Client: My target is thiol reductase thioredoxin from Halobacteriales: MPVTLKDFYADWCGPCKTQDPIIEELEADYPDVDVEKVNVDEKQEVANEYQVRSLPTLIVENDDGIVERFVGVTQRNDLETALSQAGA

The starting nanobody, numbered sequentially along its chain, is: EVQLLESGGGLVQPGGSLRLSCAASGRISSFLPLAWFRQAPGKERELVSEISEDGDTWYADSVKGRFTISRDNSKNTLYLQMNSLKPEDTAVYYCNAVSYEDGEFKKYWGQGTLVTVSS

A model of the two together, with the target as the first chain:
Amino acid sequence: MPVTLKDFYADWCGPCKTQDPIIEELEADYPDVDVEKVNVDEKQEVANEYQVRSLPTLIVENDDGIVERFVGVTQRNDLETALSQAGA
Amino acid sequence: EVQLLESGGGLVQPGGSLRLSCAASGRISSFLPLAWFRQAPGKERELVSEISEDGDTWYADSVKGRFTISRDNSKNTLYLQMNSLKPEDTAVYYCNAVSYEDGEFKKYWGQGTLVTVSS
């Protein structure tokens, strides 16, 4: 069962740039997690589907649905807890 | 519709200071991030600093500790205090506002104000 981490961002989002290195380190350490970066200016329908209205927004999900939603810069420990809860 | 007008640019010596202002028409207090971008000749436009509606700030590494962003919602005005200016800060500075409208993020830009740092 795949675990997905969706990272909703935009090029105009300053805090998203703070989030980027955290996601990059996590992706490197969790090769079985599908990290999906979603630019809200390019993929508006996906952002609307997940009701993303503030950036960054991070969503951990699996086949059962959304496991956790984070709004704002999210530290590695919180992301790792959600990934474990989702089965990673 | 949001309209943005920058002011406060000019010629300044290295080590000097300038304060930029961005006057907004329309309602900018409702949940919009406000930001300053800059574009130097021959370079891509880059994000300099951002302030949320809650007052949380973000700064690019190149300006951190030297620039201060602030907003005055009662005057619909965004500010950028620029201290310890360097020739590398020379650019056209743009005010930017973002709103969430009709299921999408809409971006609004000012016309820009030129800052030149030269001895």

How does it sit?

Consultant: All structures and binding outcomes here are computed, not measured. Binder F37, V98, F105 and K107 surround target W12. CDR2 meets the target helix around G14, framework L47 touches target K17, and CDR3 reaches target D41, N48 and R53.

Client: In CDR3, Y100 hydrogen-bonds to target N48 and touches R53, while F105 contacts target W12, V40 and R53. Does Y100->D with F105->L make association less stable?

Consultant: Yes, much less, by prediction. No reliable pose emerges, perhaps because both rings beside target R53 are gone.

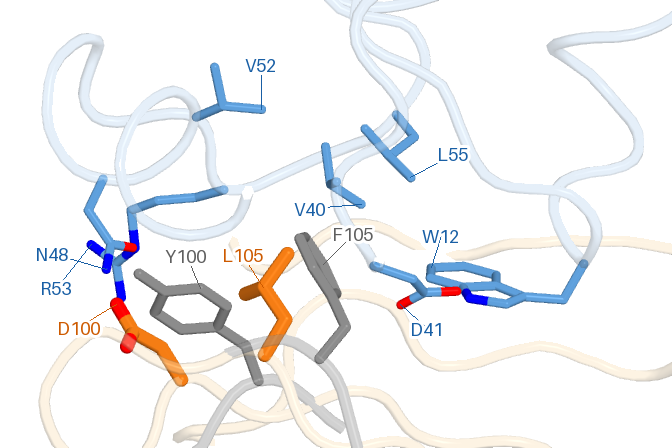
F105->L and Y100->D near target W12, V40, N48 and R53, with old side chains gray, new ones orange and target residues blue. In every panel, a dashed line is a polar contact in that particular model; some don't hold up in repeat predictions, and the text doesn't count them.

Client: Binder I28 in CDR1 and E53 in CDR2 make no steady contact. What do I28->T and E53->D together do to affinity?

Consultant: They reduce predicted affinity. Neither replacement engages the target, so the contacts don't explain it.

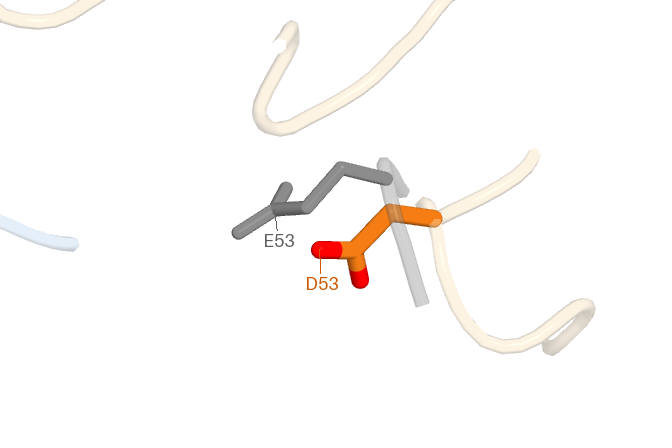
Binder E53->D, with no target residue close enough to draw.

Client: K107 in CDR3 touches target W12 and salt-bridges D41. Is complex formation favoured by K107->A with I28->T?

Consultant: Disfavoured, in the prediction. Alanine loses both contacts, and binder G103 loses its backbone bond to target N48, probably outweighing new packing elsewhere.

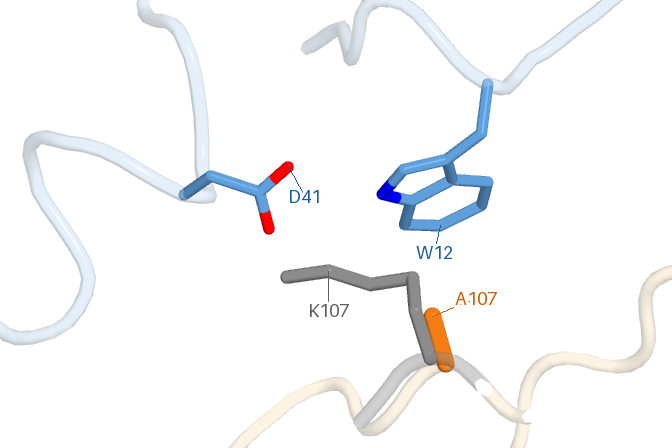
K107->A beside target W12 and D41.

Client: W58 in CDR2 lies against target G14, P15 and K17, hydrogen-bonding to T18 and the G14 backbone. Does W58->F strengthen or weaken the complex?

Consultant: It weakens the modelled complex, leaving no dependable pose. Phenylalanine is smaller and lacks the indole NH, and both may matter.

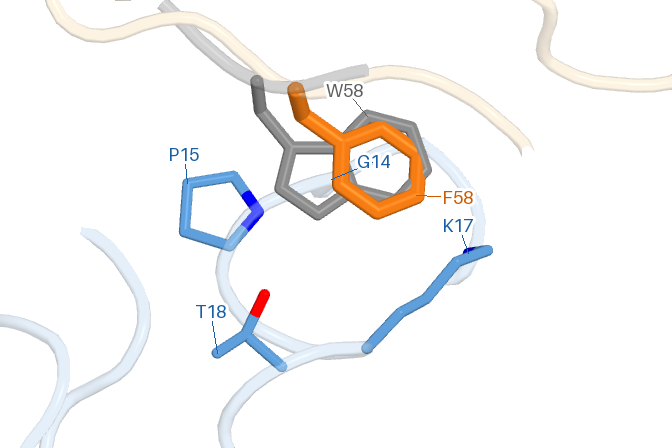
W58->F beside target G14, P15, K17 and T18.

Client: E50 in CDR2 bonds to the target's G14 backbone and touches P15. Would E50->S with K107->N, at the D41 salt bridge, be a gain or a loss?

Consultant: A large predicted gain, making this the running best. Binder S50 only grazes the target, while N107 hydrogen-bonds to D41. Framework F37 and L47 gain contact with target D11 and W12 respectively. Closer seating may explain it, though neither mutation is isolated.

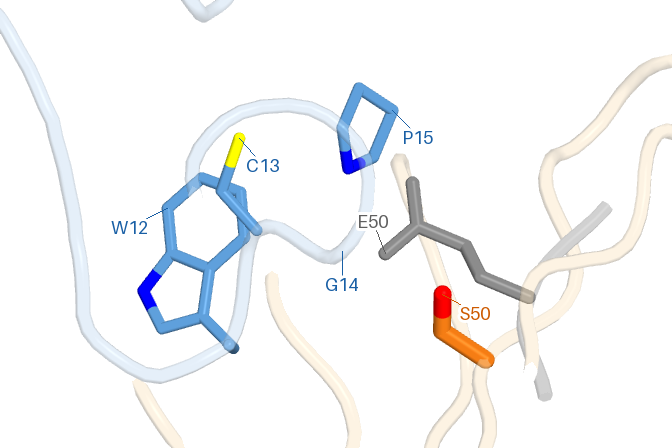
E50->S near target W12, C13, G14 and P15.

Client: Y100 now just rests against target R53. Does the Y100->F variant outperform the running best?

Consultant: No, predicted binding is on par, so tyrosine stays. Phenylalanine keeps the contact, suggesting the hydroxyl is dispensable.

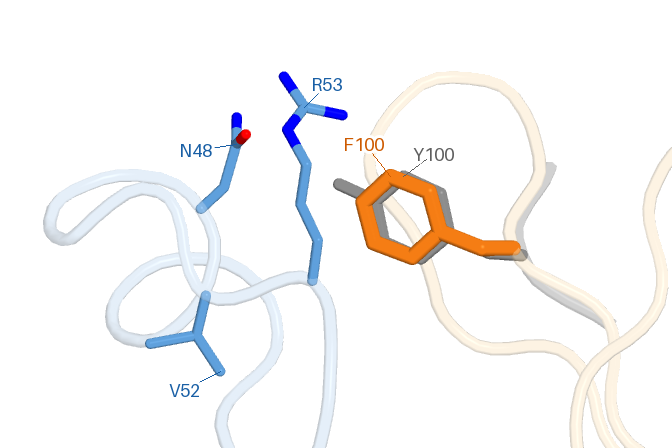
Y100->F near target N48, V52 and R53.

Client: Does combining I28->T and Y100->F with N107->R, replacing the target D41 partner, make association less stable?

Consultant: Yes, computed stability falls sharply. Binder R107 lies against target W12 without bonding to D41, and binder P33, F37 and L47 lose contacts at target D11 and W12. Arginine may disturb that seating.

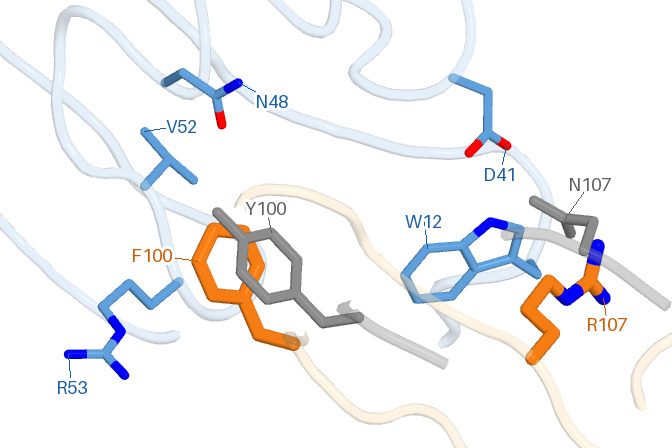
Y100->F and N107->R near target W12, D41 and R53.

Client: W58 still covers target G14 and K17 and bonds to G14. What does W58->L do to affinity?

Consultant: It greatly reduces predicted affinity, with no convincing pose. Leucine probably cannot replace the broad ring and its hydrogen bond.

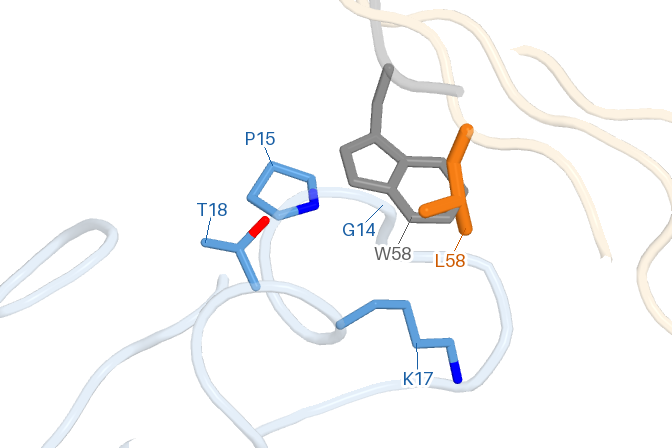
W58->L beside target G14, P15, K17 and T18.

Client: G103 in CDR3 skims target Q44 and N48, and N107 bonds to D41. Is complex formation favoured by G103->R with N107->V?

Consultant: The model disfavours it. Binder R103 engages target N48, but V107 only touches W12. Losing the D41 bond and framework contacts likely costs more.

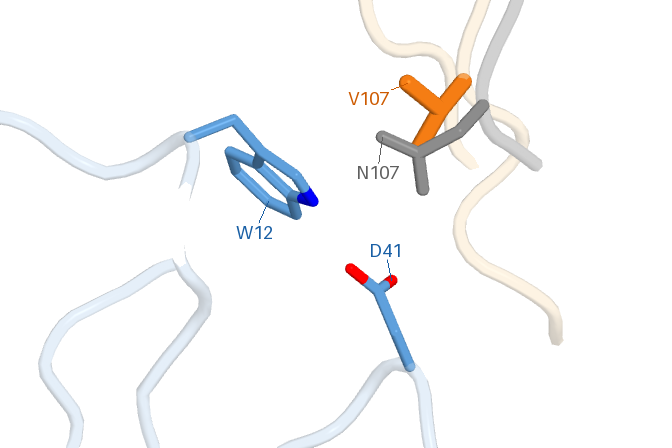
N107->V beside target W12 and D41.

Client: P33 in CDR1 touches target W12. F105 contacts target W12, V40 and R53, and its backbone bonds to Q44. Do P33->L and F105->N strengthen or weaken the complex?

Consultant: They weaken it, by prediction. Binder L33 still touches target W12, but N105 keeps only the backbone bond, and Y100 leaves target R53. The missing ring is a plausible cause.

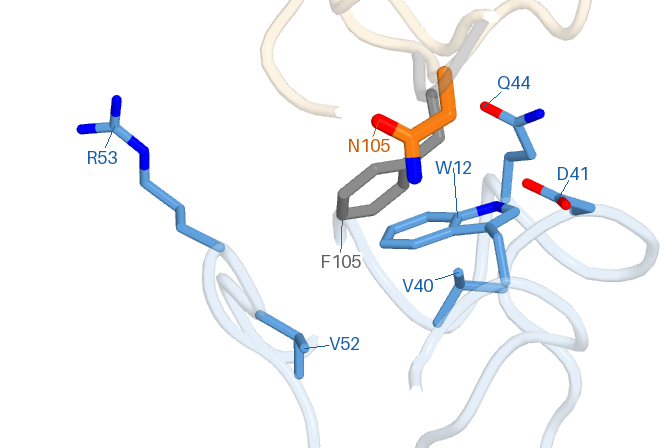
F105->N near target W12, V40, Q44 and R53.

Client: S50 brushes target W12 and G14, and Y100 meets R53. Would S50->K with Y100->L be a gain or a loss?

Consultant: A large predicted loss, without a trustworthy pose. Lysine may fit poorly near target G14, or leucine may cover R53 badly.

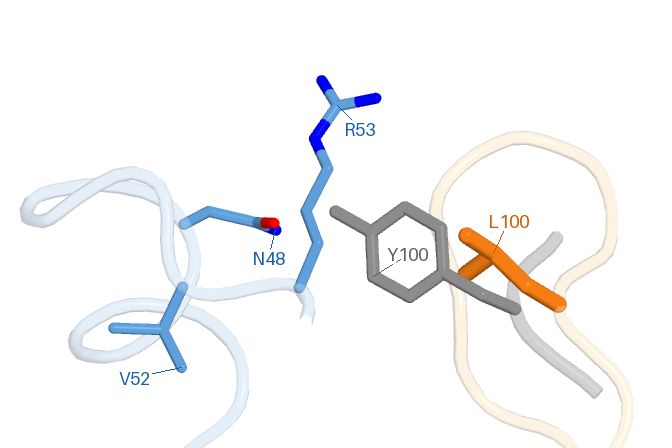
Y100->L, laid onto the earlier pose, near target N48, V52 and R53.

Client: Y100 and F105 both touch target R53. Does Y100->Q with F105->M outperform the running best?

Consultant: No, it is predicted to bind far worse. Binder Q100 only grazes target V52, and M105 keeps target W12 and Q44 but loses V40 and R53. Arginine's flat, charged end probably prefers aromatic neighbours.

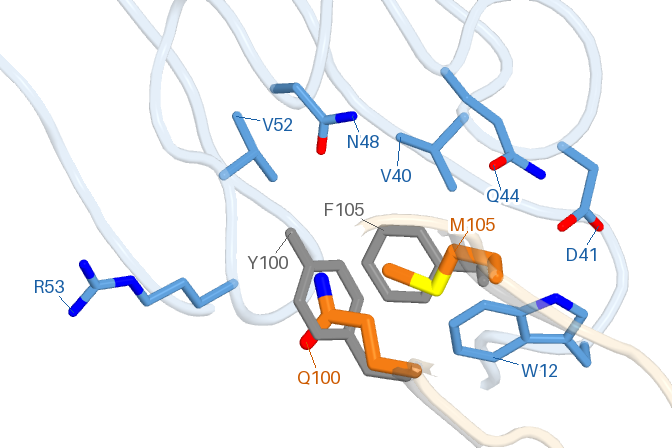
F105->M and Y100->Q near target W12, V40, V52 and R53.

Client: Does W58->L with F105->L, replacing the rings at target G14 and W12, make association less stable?

Consultant: Yes, modelled stability drops, and the pose changes. Binder L58 skims target T18, I22 and V73, while L105 contacts target W12, V40 and V52 through L55. That packing apparently cannot replace the original anchoring.

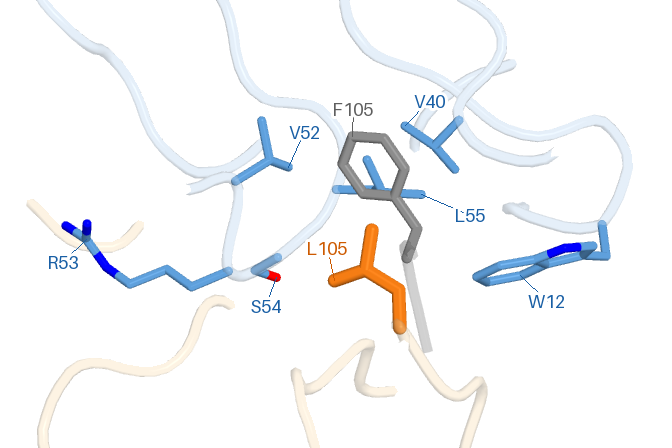
F105->L, with the old binder laid onto the new pose, near target W12, V40 and V52 through L55.

Client: What do G103->N, near target Q44 and N48, and N107->F, at the D41 bond, do to affinity?

Consultant: Predicted affinity falls steeply, and no credible pose remains. Phenylalanine cannot hydrogen-bond to D41, and replacing glycine may strain the loop.

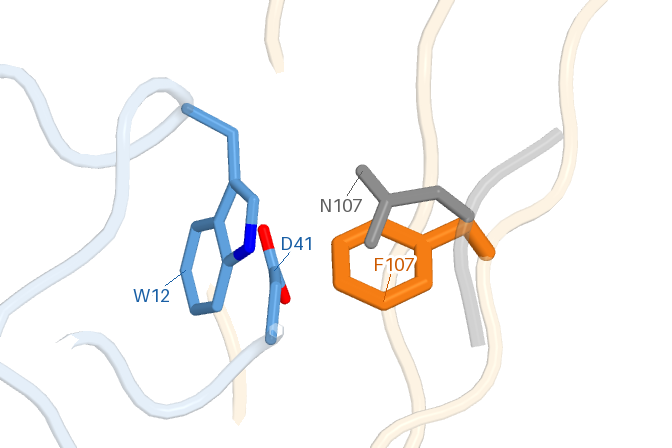
N107->F beside target W12 and D41.

Client: S50 grazes target G14, D102 in CDR3 has no steady partner, and N107 bonds to D41. Is complex formation favoured by S50->E, D102->S and N107->K?

Consultant: Strongly disfavoured, by prediction. The original bonds to target G14 and D41 return, but binder P33, F37 and L47 lose contacts at target D11 and W12. A salt bridge apparently doesn't guarantee good seating.

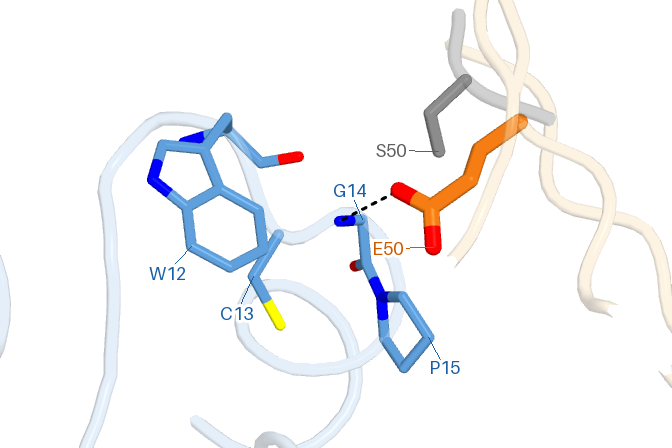
S50->E near target W12, C13, G14 and P15.

Client: W58 bonds to target G14, E104 in CDR3 touches Q44, and F105 spans W12, V40 and R53. Do W58->Y, E104->D and F105->Y strengthen or weaken the complex?

Consultant: They greatly weaken the modelled complex. Binder D104 keeps target Q44, and Y105 bonds to the target's R53 backbone. However, Y58 lacks the G14 bond, a likely liability given the other replacements there.

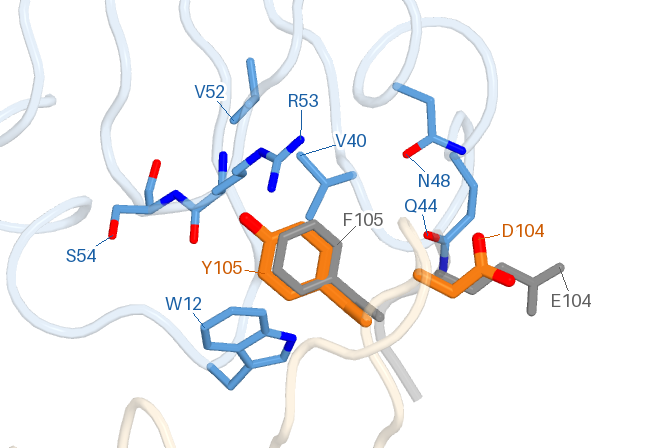
F105->Y and E104->D near target W12, V40, Q44 and R53.

Client: P33 rests on target W12. Would P33->T be a gain or a loss?

Consultant: A predicted gain, and it becomes the running best. Threonine keeps that contact, and binder W58 regains target P15. Removing proline's constraint may help the loops settle.

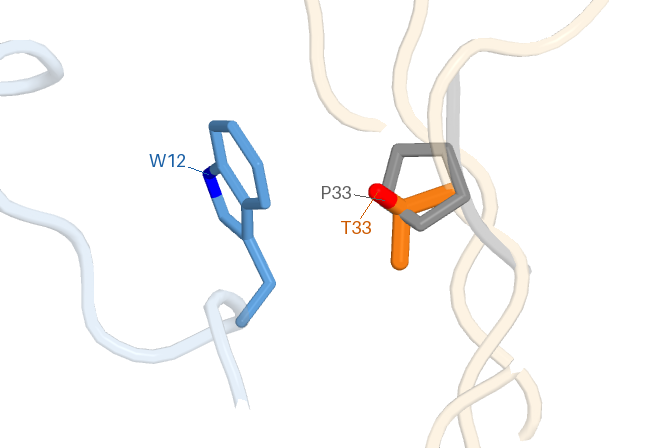
P33->T beside target W12.

Client: G103's backbone now bonds to target N48, F105 contacts W12, V40 and R53, and N107 bonds to D41. Does the G103->I, F105->T, N107->T variant outperform the running best?

Consultant: No, predicted binding is much poorer. Binder I103 keeps its bond, T105 bonds to target D41 and Q44, and T107 only brushes W12. Those polar contacts seemingly cannot replace the ring's packing.

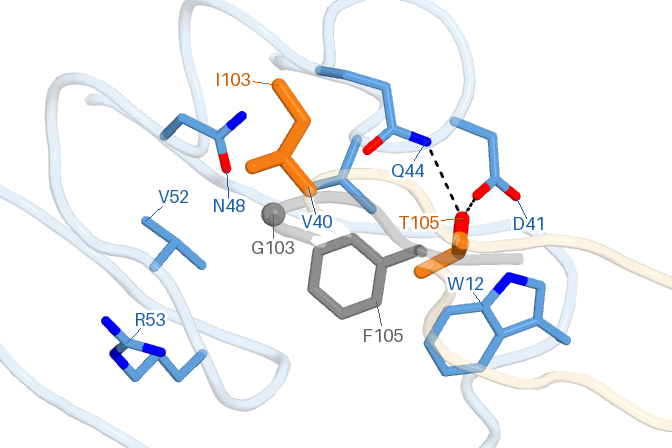
F105->T and G103->I near target W12, D41, Q44 and N48.

Client: S50 skims target W12 and G14, Y100 touches R53 and again bonds to N48, and F105 spans W12, V40 and R53. Do S50->E, Y100->F and F105->Y make association less stable?

Consultant: No, predicted stability rises, and all three carry forward. Binder E50 bonds to the target's G14 backbone and touches P15, while F100 keeps target R53. Y105 retains its packing and bonds to the target's V52 and R53 backbones. Binder E53 gains a salt bridge to target R53. These bonds plausibly help, though no mutation earns sole credit.

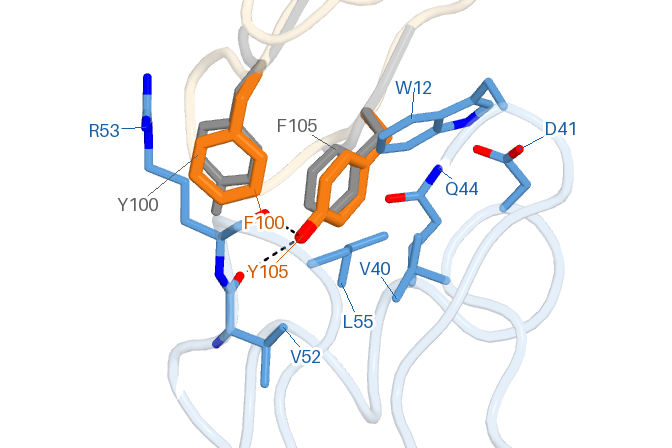
F105->Y and Y100->F near target W12, V40, Q44, V52 and R53.

Client: Which design is best overall?

Consultant: That last variant, carrying P33->T, Y100->F, F105->Y and K107->N relative to the start. It has a confidently modelled interface and far better predicted binding: EVQLLESGGGLVQPGGSLRLSCAASGRISSFLTLAWFRQAPGKERELVSEISEDGDTWYADSVKGRFTISRDNSKNTLYLQMNSLKPEDTAVYYCNAVSFEDGEYKNYWGQGTLVTVSS

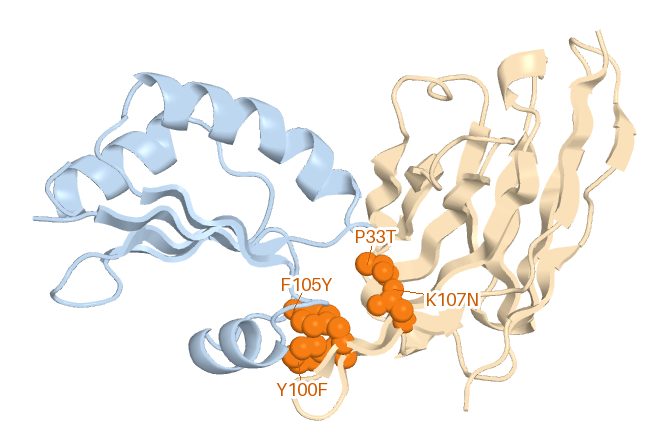
The final complex, target pale blue and binder pale orange, with side chains that differ from the start as orange spheres.

Client: What does this target want from a binder?

Consultant: The predictions favour enclosing target W12 with binder L32, T33, F37, L47, V98 and Y105. They favour tryptophan at binder 58 against the G14 helix, and aromatic rings at 100 and 105 beside target R53, with tyrosine at 105 offering extra backbone bonds. Asparagine at 107 suits target D41, while 50 accommodates serine or glutamate, depending on the other residues.

Avoid replacing W58 or removing the rings at 100 and 105. Variants with long, charged or hydrophobic replacements for N107 also fare worse in the predictions, as do those replacing G103, though always alongside other mutations.